The target is a DUF4440 domain-containing protein from an unclassified Acidovorax, and the sequence used here may be just one domain of it. Its binding site lies where helices meet strands, with aromatic side chains set among polar and acidic ones.

Target sequence: MPATTDLHHQIRQFFDDFVVAFATFDGFLVAQRYAEPCISLDAQGALRSFHSGQEIAGYFQSVLTTYHGEGCRSCRYRDLEVVSMGALSVLATVSWEILRSDGSVVSGWRESYNLLHSDQGWRVFASTDHAG

The binder was a 119-residue nanobody, numbered here sequentially along the chain rather than by an antibody scheme.

Starting sequence: EVQLLESGGGLVQPGGSLRLSCAASGRTSSINGMAWFRQAPGKERELVSEISSDGSTNYADSVKGRFTISRDNSKNTLYLQMNSLKPEDTAVYYCNAQKLRGLHFLTYWGQGTLVTVSS

Backbone model:
């Protein structure tokens, strides 16, 4: 698993799908990028754990709604780095930017993701904001 | 970063009033919501009042009708007008702000200002 189809290409597709999900501003669609359970480490060093898709969707819905109300409409990533961690996982790192409809950048950050591969595809089981 | 500085605490008699202020400085352009919390000795920190970016407010039942939260966005300053103070309002009052980064609300706390209500 994966097939020898370019792993870097598969992980790029994961992030492209994440960008599409973000742009819907639907917390349920963003939550589908995540495994259950999952954890996150934010830029202040706070750990958050999520034990169900409903928890993930509810939390991210509040985040997405707040962004939308502030005029944000999309995101993009760059500088994808992929480190294979056995057959079923990778460590993937990207630089994110959050965008307004006119293309102006609201903020950016670098984040690493522990992704697992299952019959449902690649999903996040942990994330770490680099806090840079 | 965001830095929060509270002021306006002090000693007041029951029935008195105080006005707390919280000045936000640093990277404040993305603050989404602000709140006052308080912590009495031996108790857990509790929400007193909050104000969302759209101006919506919420109050703990114990302070409703006596406390008024407001925000001056041009000065990045949060206020809490406290009227009809009671001894049970004695606590350290903390300013709290939330700011989005990525898909998370980051939380910032001030150092707190002591309010003592005693006869």
């Amino acid at each position: 698993m994966p097939a020898t189809t370019d792993l870097h290409h598969q992980i790029r597709q994961f992030f492209d799908d994440f960008v599409v999900a973000f742009a819907t501003f639907d917390g349920f669609l963003v939550a589908q990028r995540y495994a259950e359970p999952c954890i996150s480490l934010d830029a202040q060093g706070a750990l958050r754990s999520f034990h169900s898709g409903q928890e993930i969707a509810g939390y991210f819905q509040s985040v997405l709604t707040t962004y939308h109300g502030e005029g944000c409409r999309s995101c993009r990533y760059r500088d994808l780095e992929v480190v294979s961690m056995g057959a079923l996982s990778v460590l993937a790192t990207v630089s994110w930017e959050i965008l307004r409809s006119d293309g102006s950048v609201v903020s950016g950050w670098r984040e690493s993701y522990n992704l697992l591969h299952s019959d449902q595809g690649w999903r996040v089981f942990a994330s770490t904001d680099h806090a840079g | 970063e965001v830095q929060l500085l509270e002021s306006g605490g002090g000693l007041v008699q029951p029935g008195g009033s105080l006005r707390l202020s919280c000045a936000a400085s640093g990277r404040t352009s993305s603050i989404n919501g602000m709140a006052w919390f308080r912590q009495a000795p031996g108790k857990e920190r509790e929400l007193v009042s909050e104000i969302s970016s759209d101006g919506s407010t919420n109050y703990a039942d114990s302070v409703k009708g006596r406390f008024t939260i407001s925000r001056d966005n041009s000065k990045n300053t949060l206020y809490l007008q406290m009227n009809s103070l009671k001894p049970e309002d004695t606590a350290v009052y903390y300013c709290n702000a939330q700011k989005l980064r990525g898909l998370h609300f980051l939380t910032y706390w001030g150092q707190g200002t002591l309010v003592t209500v005693s006869s």

All structures and binding changes below are computed predictions, not measurements. The starting design met the target mainly through its CDR3 loop. Each trial made substitutions in the incumbent, the best design up to that point, and was compared with it.

The first trial was L100Q+R101Q, in CDR3. The binder's Leu100 had rested on the target's Val63, Thr66 and Tyr67, while Arg101 formed a salt bridge with Asp129 and touched Ala43, Ala131 and the Gly132 backbone. The variant was predicted to be a far poorer binder than the incumbent. It had no reliable pose to inspect. Glutamine offers neither leucine's greasy surface nor arginine's charge, and either loss could have been responsible.

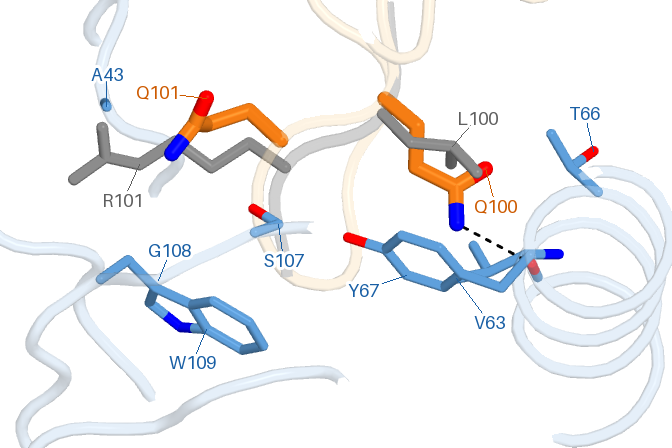
L100Q+R101Q near the target's Val63, Thr66 and Tyr67, with old side chains in gray, new ones in orange and target residues in blue. Throughout, dashed lines are the polar contacts of just the one model drawn; the text goes by what most predictions agree on, which may be fewer bonds.

Next came L103F+F105L. The binder's Leu103 had sat against the target's Phe18, Phe22, Phe60 and Val63. Phe105 had lain across Tyr59, Ser62, Val63 and Thr66, its backbone hydrogen-bonded to Arg48 and Tyr59. The pair pushed predicted binding upward, and the variant became the incumbent.

Phe103 kept the three target phenylalanines, also reached Trp96, Ile98 and Trp109, and made a backbone hydrogen bond to Tyr59. Leu105 touched only Tyr59. In CDR1, Ser30 took over from Asn32 in bonding to the target's Glu70, and Asn32 found the Ser62 backbone. A ring plausibly filled the aromatic pocket better, though this trial could not divide the credit.

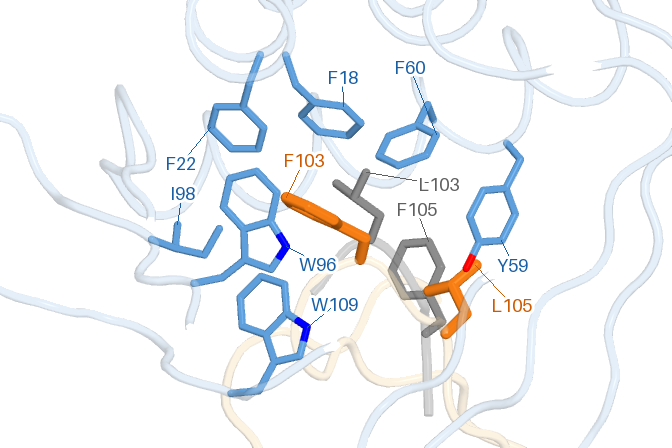
L103F+F105L with the target's Phe18, Phe22, Tyr59, Phe60, Trp96, Ile98 and Trp109.

S53Y changed a CDR2 serine that had only grazed the target's Thr66. With it, the binder was predicted to grip the target better, and the tyrosine was carried forward. Tyr53 lay against Gln61, Ser62 and Thr65 on the target's helix, probably spanning a gap that serine was too short to cross.

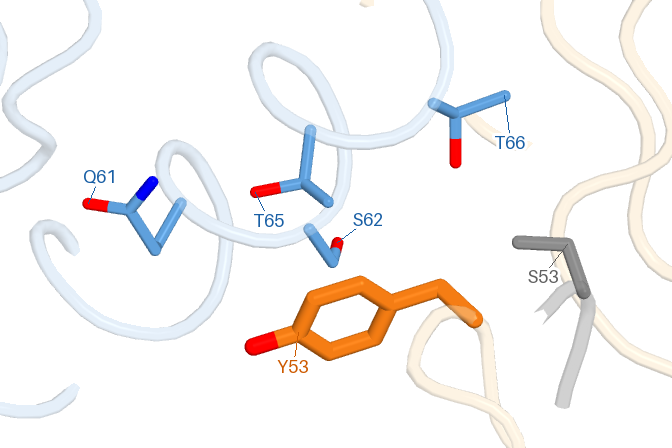
S53Y beside the target's Gln61, Ser62, Thr65 and Thr66.

G102V+F103L altered a binder glycine whose backbone bonded to the target's Tyr67, along with the phenylalanine in the aromatic pocket. This left the modelled hold much looser, and no trustworthy pose emerged. Leucine at 103 had been compatible with a pose in the starting design, which casts suspicion on valine, a branched residue that cannot adopt many of glycine's backbone angles. Still, G102V was not tested alone.

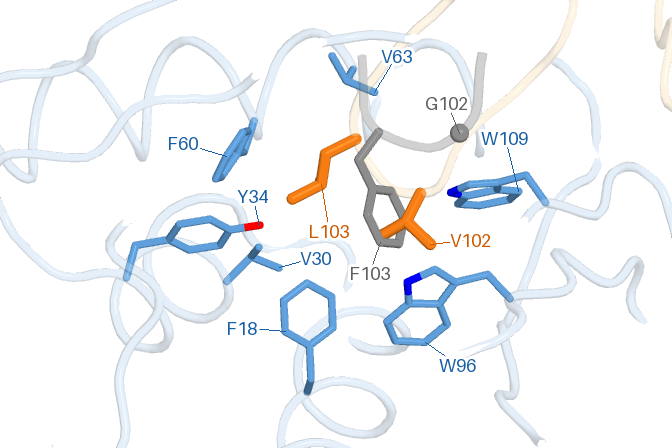
G102V+F103L near the target's Phe18, Phe60, Trp96 and Trp109.

Y53H+H104E replaced the binder's helix-facing tyrosine and its His104, which by now touched the target's Asp42, Glu111 and Asp129 and hydrogen-bonded to Glu111. The variant's predicted affinity came out far behind. His53 made no consistent contact, and Glu104 brought a negative charge close to Glu111 and Asp129. Lost packing and charge repulsion may both have contributed.

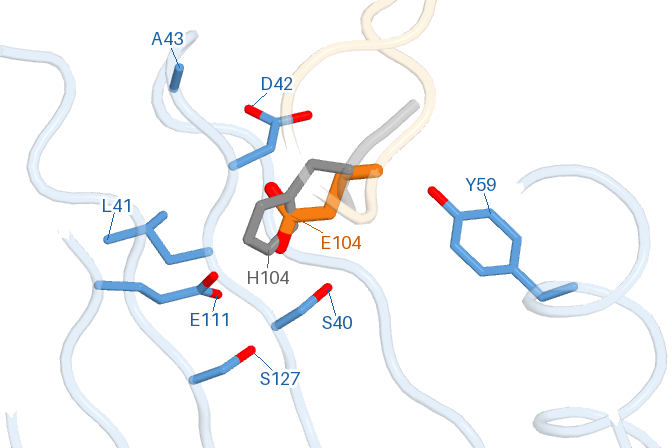
H104E with the target's Ser40, Asp42, Tyr59 and Glu111.

In S30R+F103Q, the binder's Ser30 had been hydrogen-bonding to the target's Glu70 through both side chain and backbone, and Phe103 had occupied the pocket. The result was likely a poorer binder, according to the prediction. Arg30 kept the backbone bond and lay against Tyr67, Glu70 and Val106. Gln103 left the target's phenylalanines and hydrogen-bonded to Tyr34 and Tyr113. Those bonds may have been poor compensation for a buried ring, although the arginine's share is unknown.

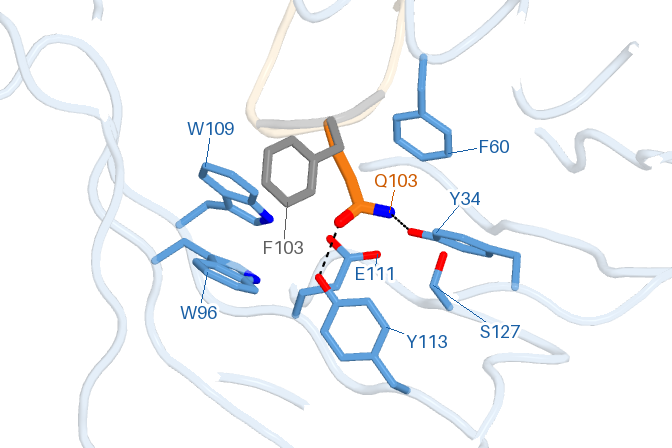
F103Q among the target's Tyr34, Trp109, Glu111 and Tyr113.

L105F restored the binder's original residue where leucine had contacted only the target's Tyr59. It drove computed binding sharply downward. Phe105 regained Ser62, Val63 and Thr66, but the binder's Asn32 and Tyr53 both lost Ser62, and Phe103 lost its backbone bond to Tyr59. The larger ring seems to have crowded its neighbors off the helix. A residue can gain contacts of its own while the interface as a whole suffers.

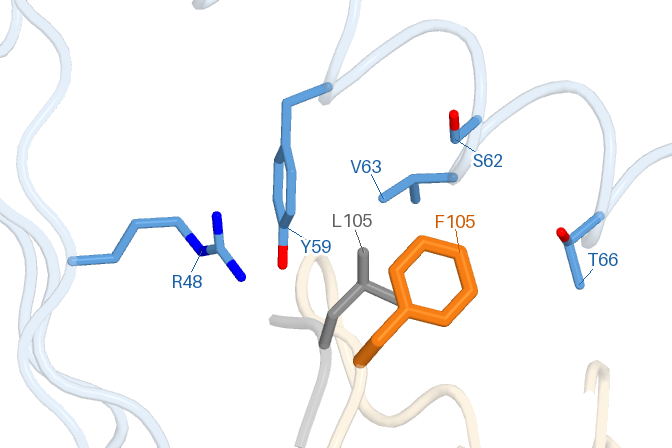
L105F against the target's Tyr59, Ser62, Val63 and Thr66.

H104R returned to the binder histidine among the target's Asp42, Glu111 and Asp129. The modelled grip was worse. Arg104 did form salt bridges with Glu111 and Asp129, plus hydrogen bonds to Ser40, Ser127 and the Leu41 backbone, but Phe103 again lost its bond to Tyr59. Perhaps the long side chain displaced the loop, or cost too much to strip of water. Opposite charge alone was not enough.

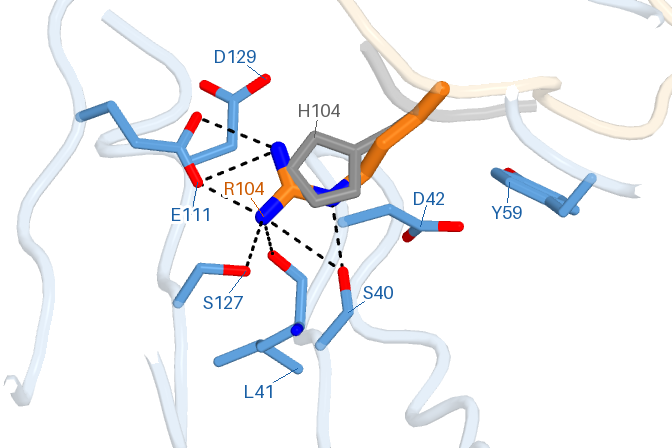
H104R with the target's Ser40, Leu41, Glu111, Ser127 and Asp129.

N32D+L100I changed the binder's Asn32, which hydrogen-bonded to the target's Thr66 and the Ser62 backbone, and Leu100, on Val63, Thr66 and Tyr67. The hold was predicted to be much looser. Ile100 kept leucine's partners, but Asp32 hardly reached Thr66, and Ser30 let go of Glu70. Aspartate lacks asparagine's side-chain hydrogen-bond donor, which could explain the disruption, though isoleucine's different shape may also have mattered.

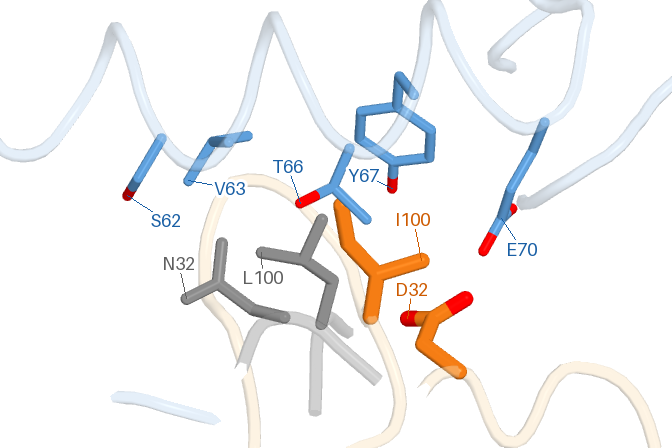
N32D+L100I near the target's Ser62, Val63, Thr66, Tyr67 and Glu70.

S30E, on its own, replaced the binder serine bonded to the target's Glu70. Its expected affinity fell far behind the incumbent's. Glu30 still touched Glu70 but made neither hydrogen bond, and in CDR3, His104 lost its packing against Glu111 and Asp129. Repulsion between the two glutamates is a likely cause.

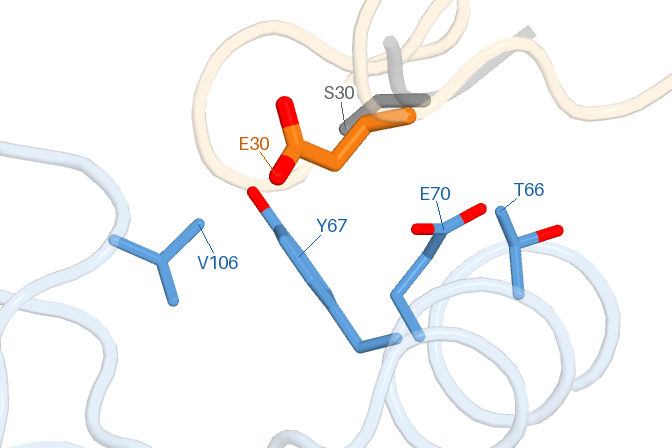
S30E near the target's Thr66, Tyr67, Glu70 and Val106.

S30L+T57I changed that same serine facing the target's Glu70, together with the binder's Thr57, a CDR2 residue with no lasting target contact. The variant was predicted to be a better binder and became the incumbent. Leu30 kept the backbone bond to Glu70 and settled against Tyr67, Glu70 and Val106, while Ile57 stayed clear of the target. Covering that partly nonpolar patch is the more visible explanation, but an indirect effect of Ile57 cannot be excluded.

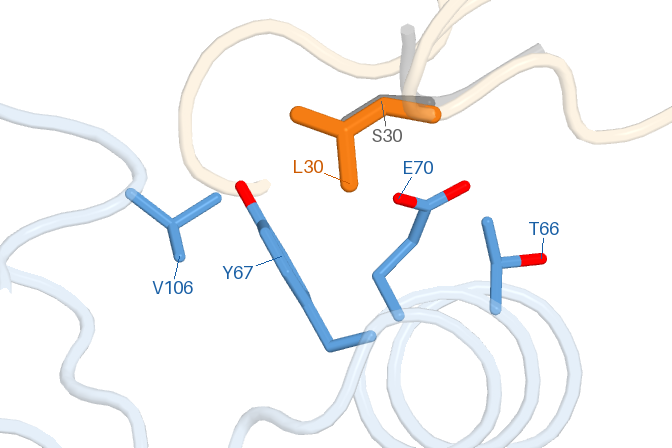
S30L with the target's Thr66, Tyr67, Glu70 and Val106.

N32V+L106Q replaced the binder asparagine bonded to the target's Ser62 and Thr66, and a CDR3 leucine resting on Asp42 and Gln44. Predicted binding moved downward. Gln106 kept both contacts and added a bond to the Ala43 backbone. Val32 merely leaned on Thr66, and Leu30 lost its backbone bond to Glu70. A loosened CDR1 may have outweighed the new bond, though the two substitutions were not separated.

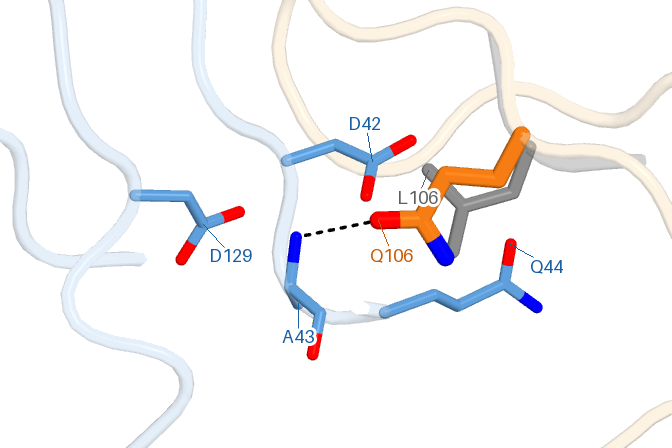
L106Q beside the target's Asp42, Ala43, Gln44 and Asp129.

T107S trimmed a methyl group from a binder residue whose backbone bonded to the target's Gln44. In the model, the variant gripped about the same, so the incumbent stayed. Ser107 made the same bond, suggesting that the methyl contributed little.

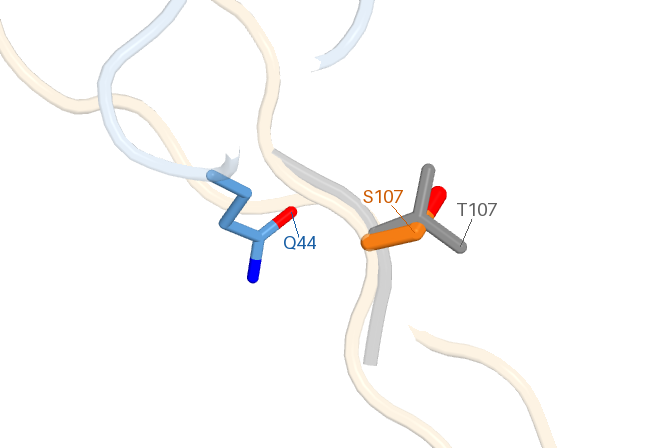
T107S next to the target's Gln44.

L30I+N32E changed two CDR1 residues: Leu30, on the target's Tyr67, Glu70 and Val106, and Asn32, bonded to Ser62 and Thr66. The computed hold became far looser. Ile30 lost Val106 and the backbone bond to Glu70, Glu32 touched Thr66 without bonding, and the binder's Tyr53 slid toward Gly69. Either substitution could have shifted the binder along the helix. All three variants lacking Asn32 fared worse, although each carried a second change.

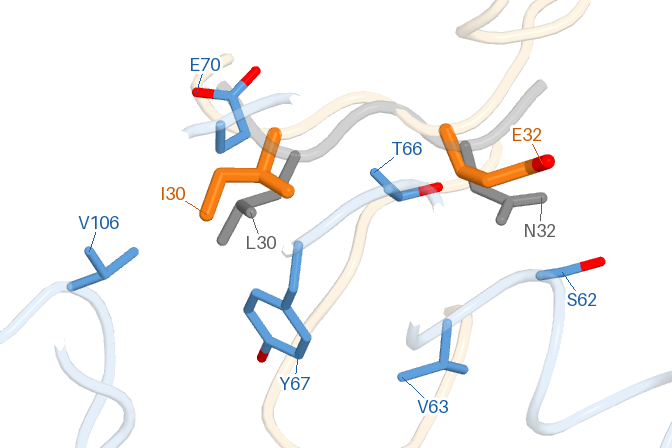
L30I+N32E near the target's Ser62, Thr66, Tyr67, Glu70 and Val106.

L100P put proline in place of the binder leucine on the target's Val63, Thr66 and Tyr67. Its predicted affinity came out behind. Pro100 kept Thr66 and Tyr67 but missed Val63, and both Leu30 and Asn32 lost a hydrogen bond. Proline's shorter reach and constrained backbone probably changed how the loops sat.

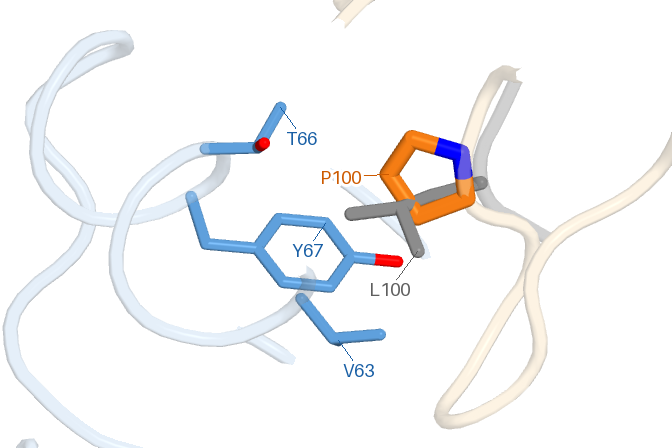
L100P against the target's Val63, Thr66 and Tyr67.

L100K+L106V swapped that same leucine and the binder's Leu106, which rested on the target's Asp42 and Gln44. The prediction was a far poorer binder, with no dependable pose. A charged lysine may have been ill suited to the largely nonpolar patch at Val63 and Tyr67, but valine's shorter reach could also have played a part.

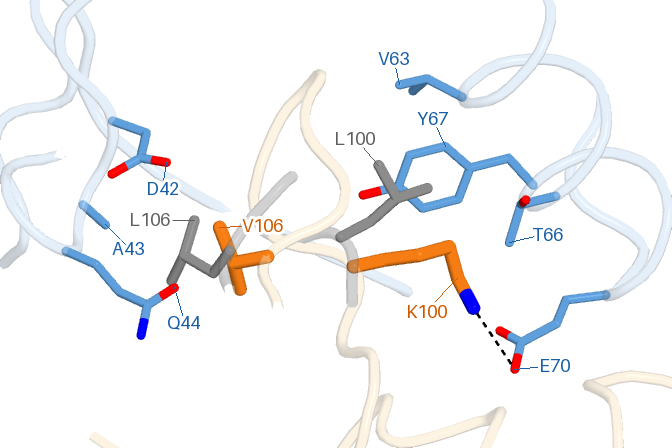
L100K+L106V near the target's Asp42, Gln44, Val63, Thr66 and Tyr67.

The best design overall was therefore the one produced by S30L+T57I, carrying S30L+S53Y+T57I+L103F+F105L relative to the start. It was predicted to bind far better than the starting nanobody, with a confidently modelled interface.

Final sequence: EVQLLESGGGLVQPGGSLRLSCAASGRTSLINGMAWFRQAPGKERELVSEISYDGSINYADSVKGRFTISRDNSKNTLYLQMNSLKPEDTAVYYCNAQKLRGFHLLTYWGQGTLVTVSS

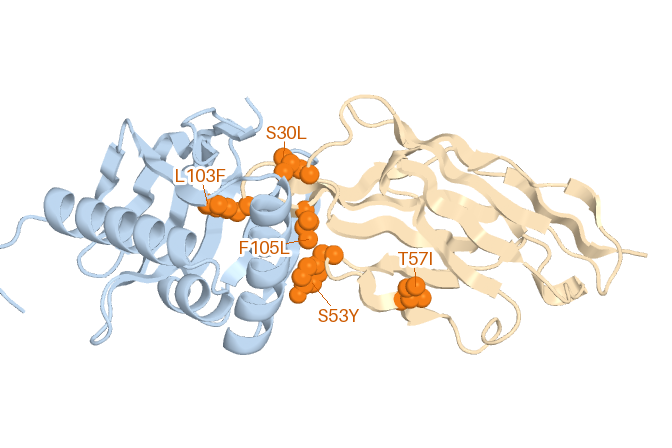
The whole final complex, with the target in pale blue, the binder in pale orange and side chains that differ from the start as orange spheres.

Against this target, the predictions favor a CDR3 that places phenylalanine at 103 in the aromatic pocket and leucine at 105 beside Tyr59. Histidine suited position 104, among the target's acids. The best design also kept Leu100 on the helix, a flexible Gly102, Arg101 paired with the target's Asp129, and Leu106 on Asp42 and Gln44, though of these only Leu100 was tested alone. Position 107 bonded through its backbone and accepted threonine or serine.

Outside CDR3, the predictions favor tyrosine at 53 against the target's helix and, less certainly, leucine at 30 and a hydrogen-bonding asparagine at 32. They argue against glutamate at 30, proline at 100, arginine at 104 and phenylalanine at 105. Paired substitutions also cast doubt on acids at 32 and 104 and on polar residues at 100 and 103. Above all, the predictions favor side chains that fill their own space without pushing their neighbors off the target.